Target, UPF0235 protein HOF85_09590 from an Acidiferrobacteraceae bacterium: MAEDLWLQAETDGSISLRVRVIPRSRQAGFGPVRTGRLVVRITRPPVDGKANQELLKTLASALGCKRAQLSIVQGVTTRDKTVRVATPPADLPVTAGALARYLGL

Starting antibody Fv, numbered sequentially along each chain: VH: QVQLVESGGGVAQPGRSLRLSCAASGFTFNDNGSHWVRQAPGKGLEWVAGIYYSDNNKYYTDSVKGRFTISRDNSRSTLYLDINSLRAEDTAVYYCARGVSDEDDRPTILWGLGTLVTVSS VL: DIQVTQSPSSLSAFVGDRVTITCRASQGISNYFNWYQQKPGRAPKLLISSGGRLQRGVPSRFTASGSGTHFTLTISSLQPEDFATYYCQQRSENLTWAFGGGTKVDIK

Structure prediction before any mutation:
């Protein structure tokens, strides 16, 4: 289903998150899932990597992992991005439905 | 030194209530997943309850729904389990467990030492 | 809820033996199983997390594999310190955990 496409669990234990970044928001936050992407709101403008840095910080904090575990593997310069989480926390849910509920969506 | 320490166990009669606590030492509750797991004498591990990113995001095993409440106070780095209407089958060592990073910043699950709850008439 | 069955419930083995412990999930799931070791009177210890990732200080004789509904823990050459009870653990779609029933590994 399209609502499940935003999370891919990999056999090596990593996960990939398809996100749509909304910059210049009043507050950072998550949701909804739209068109197969998790909306992630951030406060920084999309200038010189500042939005990307805040995106990774926001995700790392919410997922309970270190920022170094996250990387943008697609869409570095666009709003529609794919973020890889190399070693998610040992108790983090790894299905789209479960992770959405984890984030309070 | 990073550890979790449970307290509040003891001997109780059926129908009574207990509050179990699990306090973090050497770190603060920045991670979201926290869990209670119990082990009856001579038996295997049974997950009891979990609390995640949101304080309203709580889950329980079927046998304890309506009787047990998980909660936490992040300012005190403490996890709680309120056990109401105790039954003999609630007799177990209760462990808390949570996702943390180890000394090499690798994800792991940290377990407490356990606290024994004995329910007897 | 996903049910997890673990086999065998116990086994006896000599030092140096290869042992294999199996868990089966009631439904096909991602490769996200944890494996724990527990010695008497102690809390469980995480050995291997999802993706077969060994935890700090866990020797390379421990390996994990599997997908779908079948998951295994293998100890390639059993050592005296490996005599313990082992549990698998699956994280369900509803943010619940499910443990296997445990496998007690005894010295023969």
């Amino acid at each position: 289903m399209a609502e499940d496409l935003w999370l891919q669990a990999e056999t090596d234990g990593s996960i990939s998150l398809r996100v749509r970044v909304i910059p210049r928001s009043r507050q950072a936050g998550f949701g909804p899932v739209r068109t197969g992407r998790l909306v992630v709101r951030i406060t920084r403008p999309p200038v010189d990597g500042k939005a990307n840095q805040e995106l990774l910080k926001t995700l790392a904090s919410a997922l309970g992992c270190k920022r170094a575990q996250l990387s943008i593997v697609q869409g570095v310069t666009t709003r529609d991005k794919t973020v890889r989480v190399a070693t998610p926390p040992a108790d983090l849910p790894v299905t789209a439905g479960a992770l959405a509920r984890y984030l309070g969506l | 030194q990073v550890q979790l320490v449970e307290s509040g166990g003891g001997v109780a009669q059926p129908g009574r209530s207990l509050r179990l606590s699990c306090a973090a030492s050497g770190f603060t509750f920045n991670d979201n997943g926290s869990h209670w797991v119990r082990q009856a004498p001579g038996k295997g591990l049974e997950w009891v309850a979990g609390i995640y990113y949101s304080d309203n995001n709580k889950y329980y095993t079927d046998s304890v729904k309506g009787r047990f409440t998980i909660s936490r106070d992040n300012s005190r780095s403490t996890l709680y389990l309120d056990i109401n209407s105790l039954r003999a089958e609630d007799t177990a060592v209760y462990y808390c467990a949570r996702g943390v990073s180890d000394e090499d910043d690798r994800p792991t699950i940290l377990w407490g030492l356990g606290t024994l709850v004995t329910v007897s008439s | 809820d996903i049910q997890v069955t673990q086999s065998p419930s116990s086994l006896s083995a000599f030092v140096g033996d290869r042992v294999t412990i199996t868990c089966r999930a009631s439904q096909g799931i991602s490769n996200y199983f944890n494996w724990y070791q527990q010695k008497p009177g102690r809390a469980p210890k995480l050995l291997i997390s999802s993706g077969g990732r060994l935890q700090r200080g866990v020797p390379s004789r421990f390996t994990a594999s599997g997908s779908g509904t079948h998951f295994t823990l293998t100890i390639s050459s059993l050592q005296p310190e490996d005599f313990a009870t082992y549990y698998c653990q699956q994280r369900s779609e509803n943010l619940t955990w499910a443990f296997g029933g445990g496998t007690k590994v005894d010295i023969k």

The complexes described here are computer models, and the binding outcomes drawn from them are predictions rather than measurements.

## Variant 1: VH D105W

VH D105W, in CDR-H3, is predicted to disfavor binding. The original aspartate rests against target Lys66, whereas the tryptophan variant cannot be placed reliably, so its contacts are unknown. A bulky indole is plausibly a poorer neighbor for the charged lysine than a small polar group. The starting Fv remains the working design.

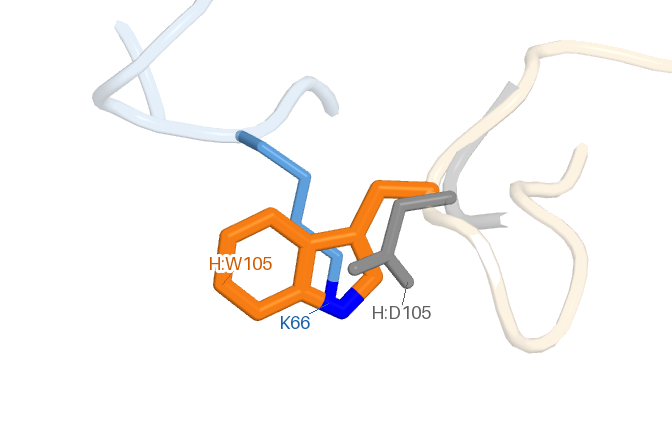
VH D105W beside target Lys66, with the variant laid onto the earlier design's pose, the old side chain gray, the new one orange and the target residue blue. In every panel, a dashed line is a polar contact in that particular model; a bond that most other predictions lack is treated as absent in the text.

## Variant 2: VH Y53D

If VH Y53D is made in CDR-H2, the Fv is expected to bind far worse. The tyrosine lies against target Ala62, Tyr102 and Leu103, a largely hydrophobic patch of helical residues. With aspartate, no dependable binding orientation emerges. A short, charged side chain probably cannot cover this surface as the ring does.

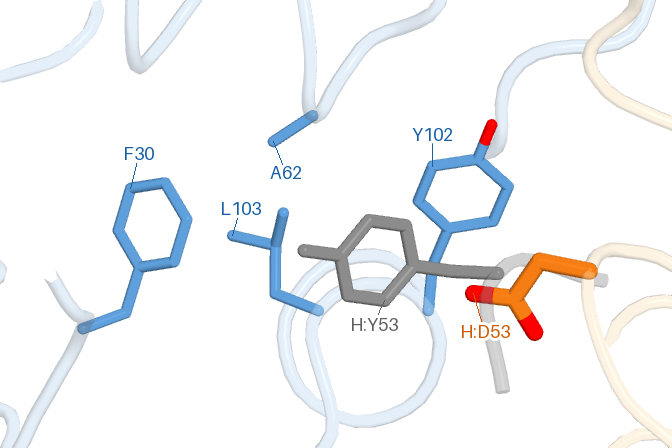
VH Y53D with target Phe30, Ala62, Tyr102 and Leu103.

## Variant 3: VH S101Y

Relative to the working design, VH S101Y makes the predicted interaction stronger. The CDR-H3 serine only grazes target Lys66. Tyrosine reaches across target Cys65, Lys66, Gln69 and Pro89 and hydrogen bonds to the backbone of Thr87. A broad ring with a polar tip appears to suit this mostly loop-lined site, outweighing the lost contact between VH Pro107 and target Pro88. The replacement is carried forward.

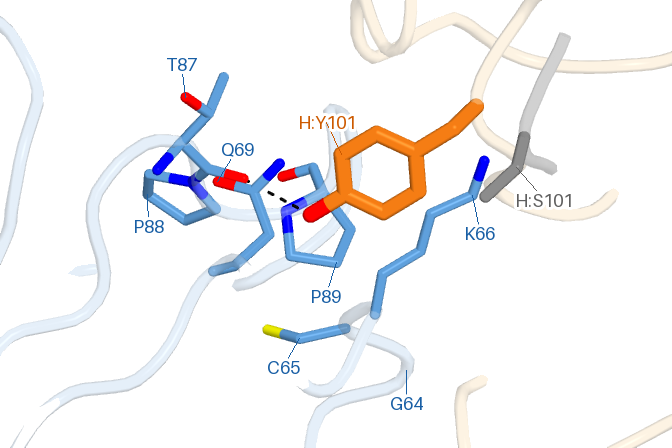
VH S101Y among target residues including Cys65, Lys66, Gln69, Thr87 and Pro89.

## Variant 4: VH Y101T

VH Y101T, at the same position, disfavors binding in the model. Threonine gives up the tyrosine's packing and hydrogen bond, leaving a marginal contact with target Lys66. VH Pro107 regains target Pro88, and VL Asn34 and Arg53 form hydrogen bonds to the target backbone, but these do not compensate. Like serine, threonine seems too short to bring its hydroxyl to a partner. VH Tyr101 stays.

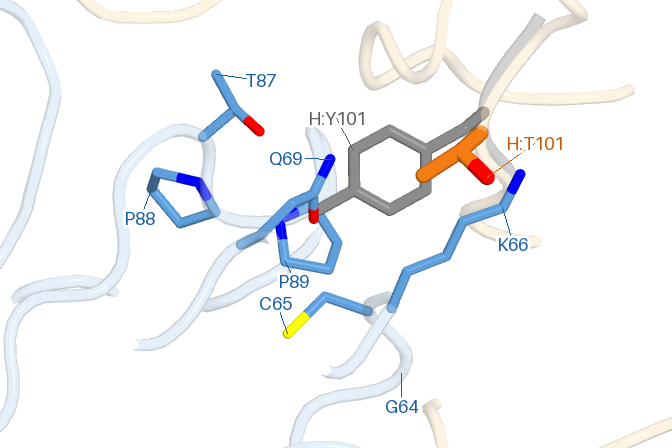
VH Y101T with target Gly64 to Lys66, Gln69 and Thr87 to Pro89.

## Variant 5: VH D105Q

With VH D105Q, the Fv is predicted to bind about equally well. In the working design, the aspartate both touches target Lys66 and forms a salt bridge with it. Glutamine keeps the packing and substitutes a hydrogen bond, suggesting that a neutral polar partner serves this lysine about as well as a charged one. The replacement is not adopted.

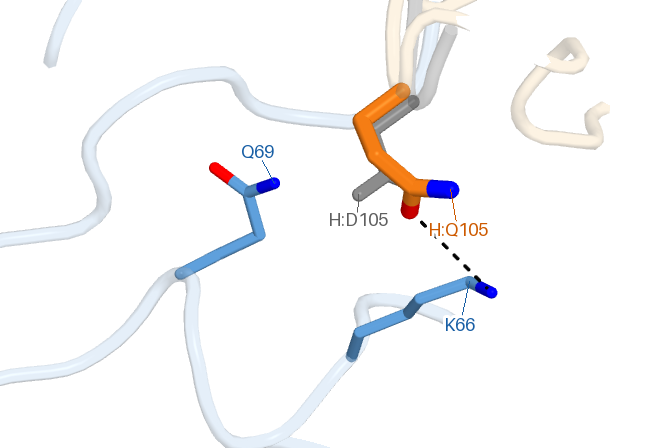
VH D105Q near target Lys66 and Gln69.

## Variant 6: VH N57W

Compared with the working design, VH N57W weakens the computed interaction. This CDR-H2 asparagine hydrogen bonds to the backbone of target Arg101 and Tyr102, near the end of a helix. Tryptophan instead leans on target Arg101 and Gly104. Backbone groups at helix ends often lack internal partners, which may explain why a compact amide is worth more here than added surface. The asparagine is retained.

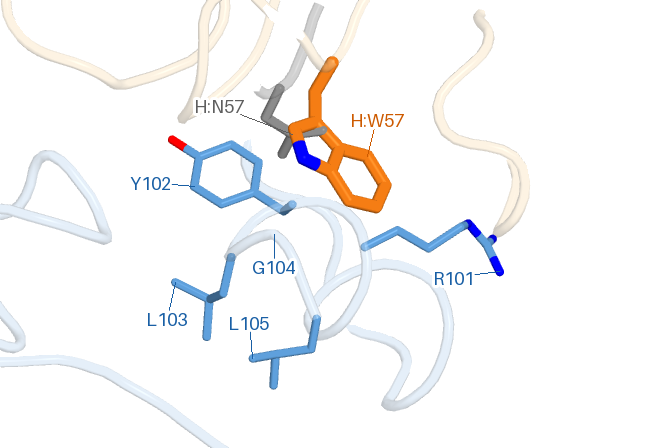
VH N57W alongside target Arg101 through Leu105.

## Variant 7: VH Y52I

VH Y52I, within CDR-H2, is predicted to work against binding. Both side chains contact target Tyr102, but with isoleucine the neighboring VH Tyr53 loses target Phe30. A new hydrogen bond from VL Arg53 to the backbone of target Asp12 does not make up the difference. A flat ring may fit target Tyr102 and support the loop better than a branched chain. The working design is unchanged.

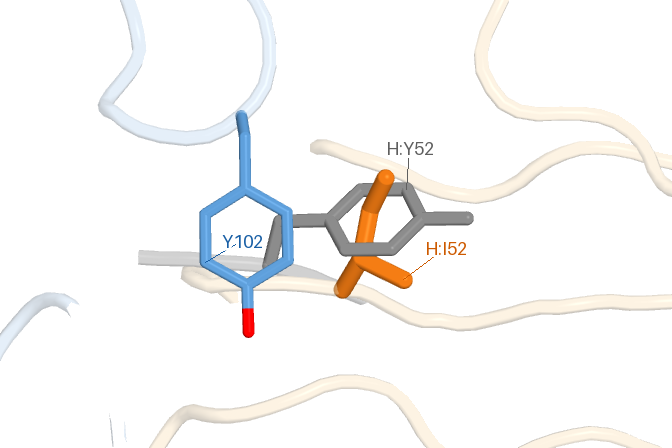
VH Y52I against target Tyr102.

## Variant 8: VH Y53E

If VH Y53E is made, the Fv is expected to bind worse. The tyrosine covers target Phe30, Ala62, Tyr102 and Leu103 and shares a main-chain hydrogen bond with Tyr102. Glutamate holds no lasting contact, probably because its charge is unsuited to this nonpolar patch. VH Asn57 also loses both its hydrogen bonds, and new ones from VH Gly33, VH Ser54 and VL Arg53 fail to offset the losses. The tyrosine stays.

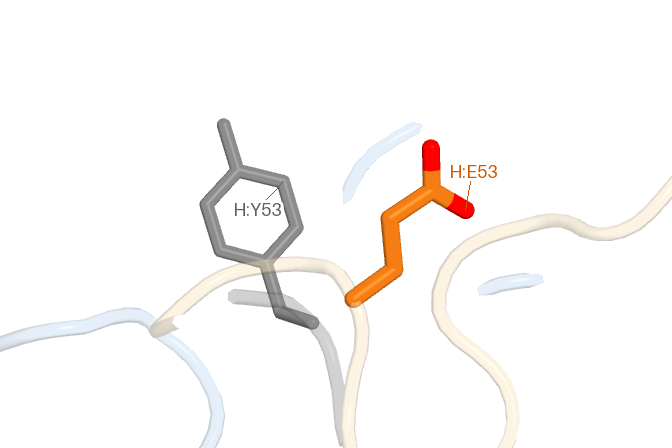
VH Y53E, with the old binder laid onto the new pose and no target residue close enough to be drawn.

## Variant 9: VL L95A

Relative to the working design, VL L95A makes the predicted interaction neither appreciably stronger nor weaker. The CDR-L3 leucine touches target Pro93, Ala98, Arg101 and Tyr102, while alanine reaches only Tyr102. The extra packing apparently adds little, a reminder that a residue with many neighbors need not be essential. Leucine is kept.

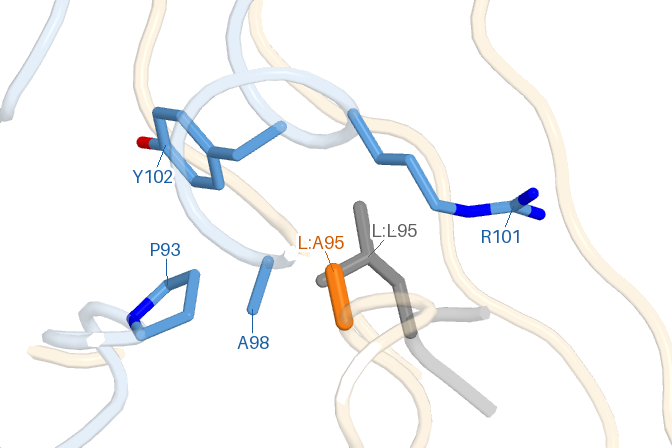
VL L95A with target Pro93, Ala98, Arg101 and Tyr102.

## Variant 10: VH G33D

VH G33D, in CDR-H1, strongly disfavors binding in the model. Glycine sits just within reach of target Asp91 and Tyr102. The new aspartate touches Tyr102 but brings its negative charge close to that of Asp91, and VH Ile109 loses contact with target Ala90. Repulsion is the likely cause, perhaps compounded by crowding where there was no side chain. The replacement is dropped.

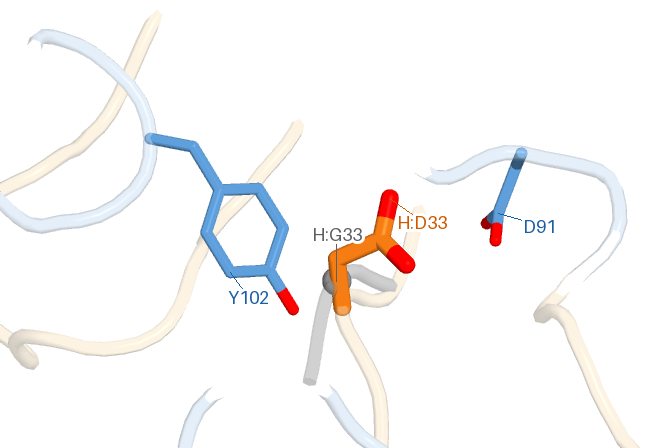
VH G33D next to target Asp91 and Tyr102.

## Variant 11: VH T108I

With VH T108I, the Fv is predicted to bind about as well as before. Threonine and isoleucine both merely brush target Ala90. This CDR-H3 position seems too peripheral for a more hydrophobic side chain to matter, and the working design keeps threonine.

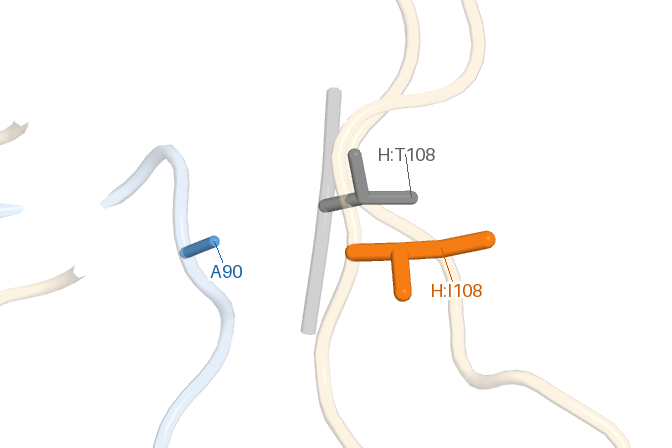
VH T108I near target Ala90.

## Variant 12: VH D105F

Against the working design, VH D105F makes the modelled interaction weaker. Phenylalanine still lies along target Lys66, but the salt bridge disappears and no hydrogen bond takes its place. Together with the glutamine and tryptophan variants, this suggests that the lysine needs a polar partner and that packing alone is insufficient. Aspartate remains.

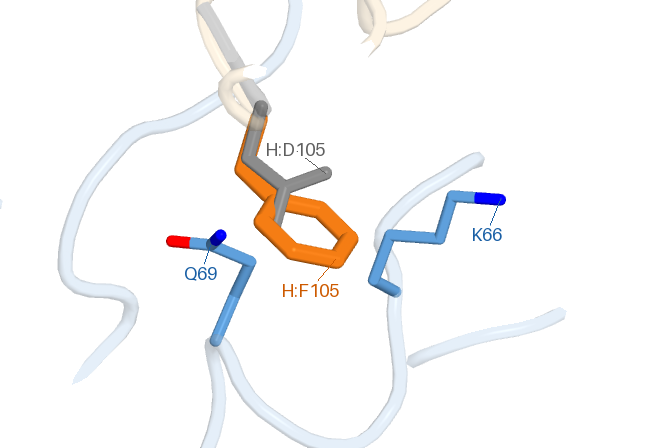
VH D105F beside target Lys66 and Gln69.

## Variant 13: VL L95K

VL L95K, within CDR-L3, is predicted to disfavor binding. Leucine's contacts with target Pro93, Ala98, Arg101 and Tyr102 vanish, and lysine settles on no partner. VH Pro107 also loses target Ala90, although VL Tyr32, Asn34 and Arg53 gain contacts. Since alanine is tolerated, the likelier problem is a positive charge on a mostly nonpolar patch beside target Arg101. The variant is set aside.

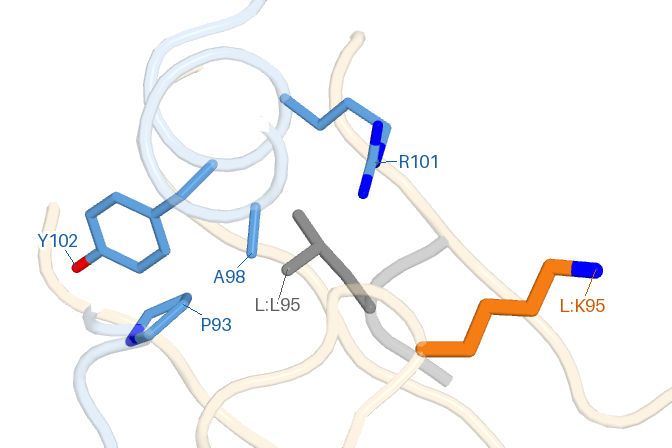
VL L95K with target Pro93, Ala98, Arg101 and Tyr102.

## Variant 14: VL L95F

If VL L95F is made, the Fv is expected to bind less well. Phenylalanine keeps target Pro93, Ala98 and Tyr102 but loses Arg101. VL Arg91 and Trp97 gain packing, while VH Asn57 loses its hydrogen bond to target Arg101 and VH Asp105 its packing against target Lys66. The larger ring may shift the Fv enough to disturb the VH contacts. Leucine again stays.

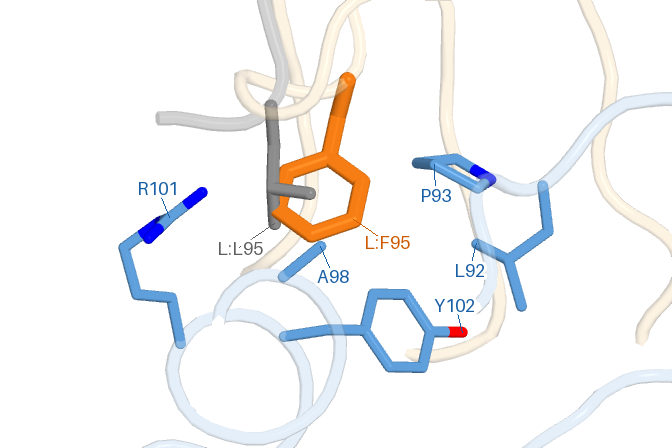
VL L95F among target Leu92, Pro93, Ala98, Arg101 and Tyr102.

## Variant 15: VH D31F

Relative to the working design, VH D31F strengthens the predicted interaction. The local contacts do not explain this: the CDR-H1 aspartate hydrogen bonds to target Ser61 through both main chain and side chain, whereas phenylalanine has no persistent contact. The benefit may be indirect, as VH Tyr101 now rests on target Thr87, and target Asp91 gains a salt bridge with VL Arg91 and a hydrogen bond from VL Trp97. The replacement joins the working design.

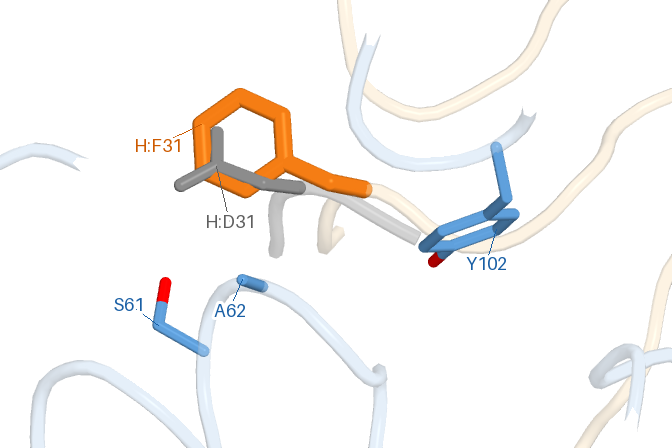
VH D31F with target Ser61, Ala62 and Tyr102.

## Variant 16: VL R91H

VL R91H, in CDR-L3, is computed to disfavor binding. Arginine holds target Asp91 through packing, a salt bridge and a hydrogen bond to its backbone. Histidine, shorter and mostly uncharged, only skims target Asp91 and Pro93. Although the VH Gly99 backbone picks up a hydrogen bond to Asp91, VH His35 and VL Trp97 lose theirs, and VH Tyr101 loses its packing on target Thr87. The arginine appears to organize this polar network and is retained.

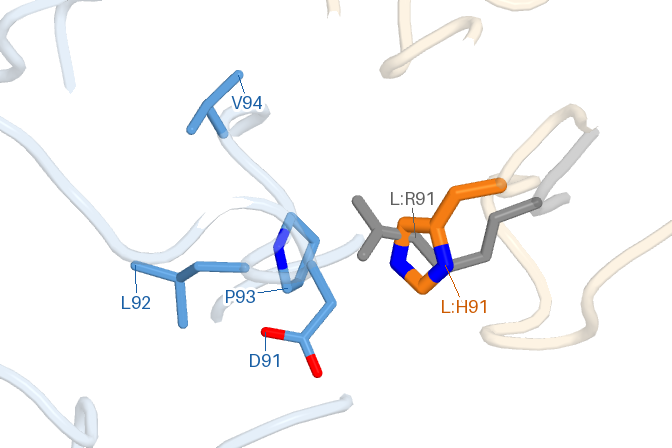
VL R91H beside target Asp91, Leu92, Pro93 and Val94.

## Variant 17: VH Y53D

If VH Y53D is made in the current working design, the Fv is predicted to bind far worse. The tyrosine's contacts with target Phe30, Ala62, Tyr102 and Leu103 shrink to a glancing touch on Tyr102, and its main-chain hydrogen bond is gone. VH His35, Asn57 and Tyr101 each lose a contact too, which gains by VL Arg53 do not balance. The replacements adopted so far apparently leave the Fv dependent on this hydrophobic patch, and the tyrosine stays.

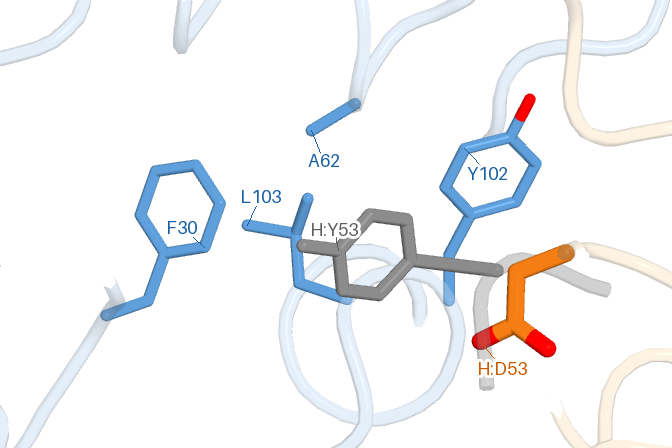
VH Y53D facing target Phe30, Ala62, Tyr102 and Leu103.

## Variant 18: VH Y52F

Compared with the working design, VH Y52F makes the predicted interaction stronger. Phenylalanine lacks the hydroxyl but preserves the contact with target Tyr102, and VH Tyr101 gains packing on target Pro88. Given the isoleucine result, the ring seems to be the useful part. Removing a hydroxyl that has no target partner may make burial cheaper, though the contacts do not establish this. The replacement is adopted.

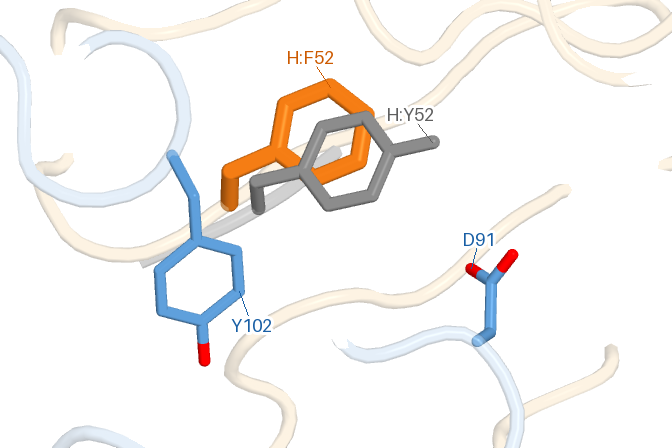
VH Y52F with target Asp91 and Tyr102.

## The resulting design

The best design overall carries VH D31F, Y52F and S101Y with an unchanged VL, and is predicted to bind far better than the starting Fv.

Final sequence: VH: QVQLVESGGGVAQPGRSLRLSCAASGFTFNFNGSHWVRQAPGKGLEWVAGIFYSDNNKYYTDSVKGRFTISRDNSRSTLYLDINSLRAEDTAVYYCARGVYDEDDRPTILWGLGTLVTVSS VL: DIQVTQSPSSLSAFVGDRVTITCRASQGISNYFNWYQQKPGRAPKLLISSGGRLQRGVPSRFTASGSGTHFTLTISSLQPEDFATYYCQQRSENLTWAFGGGTKVDIK

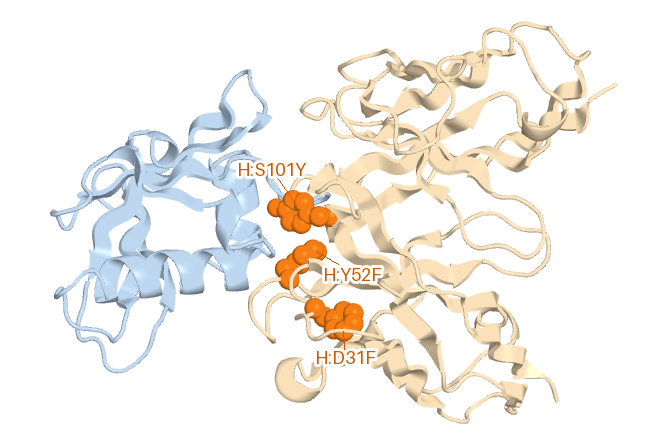
The whole final complex, with the target pale blue, the binder pale orange and the side chains that differ from the start as orange spheres.

## What the target wants from a binder

The predictions favor aromatic rings at two sites. On the helical patch around target Tyr102, VH Tyr53 covers the hydrophobic surface, and phenylalanine does best of the residues tried at VH position 52. Between target Lys66 and Pro89, VH Tyr101 supplies a reach that serine and threonine lack. Phenylalanine is also preferred to aspartate at VH position 31, for unclear reasons.

Polar groups on the target call for matching partners. The models favor VL Arg91 at target Asp91, accompanied by VH His35 and VL Trp97, along with VH Asn57 at the helix end and aspartate or glutamine at VH position 105 facing target Lys66. VL position 95 suits a modest nonpolar residue, leucine or alanine, and VH position 108 accepts threonine or isoleucine.

The predictions argue most strongly against aspartate at VH positions 33 and 53. They also disfavor glutamate at VH position 53, large aromatics at VH positions 57 and 105, histidine at VL position 91, and positive charge or extra bulk at VL position 95.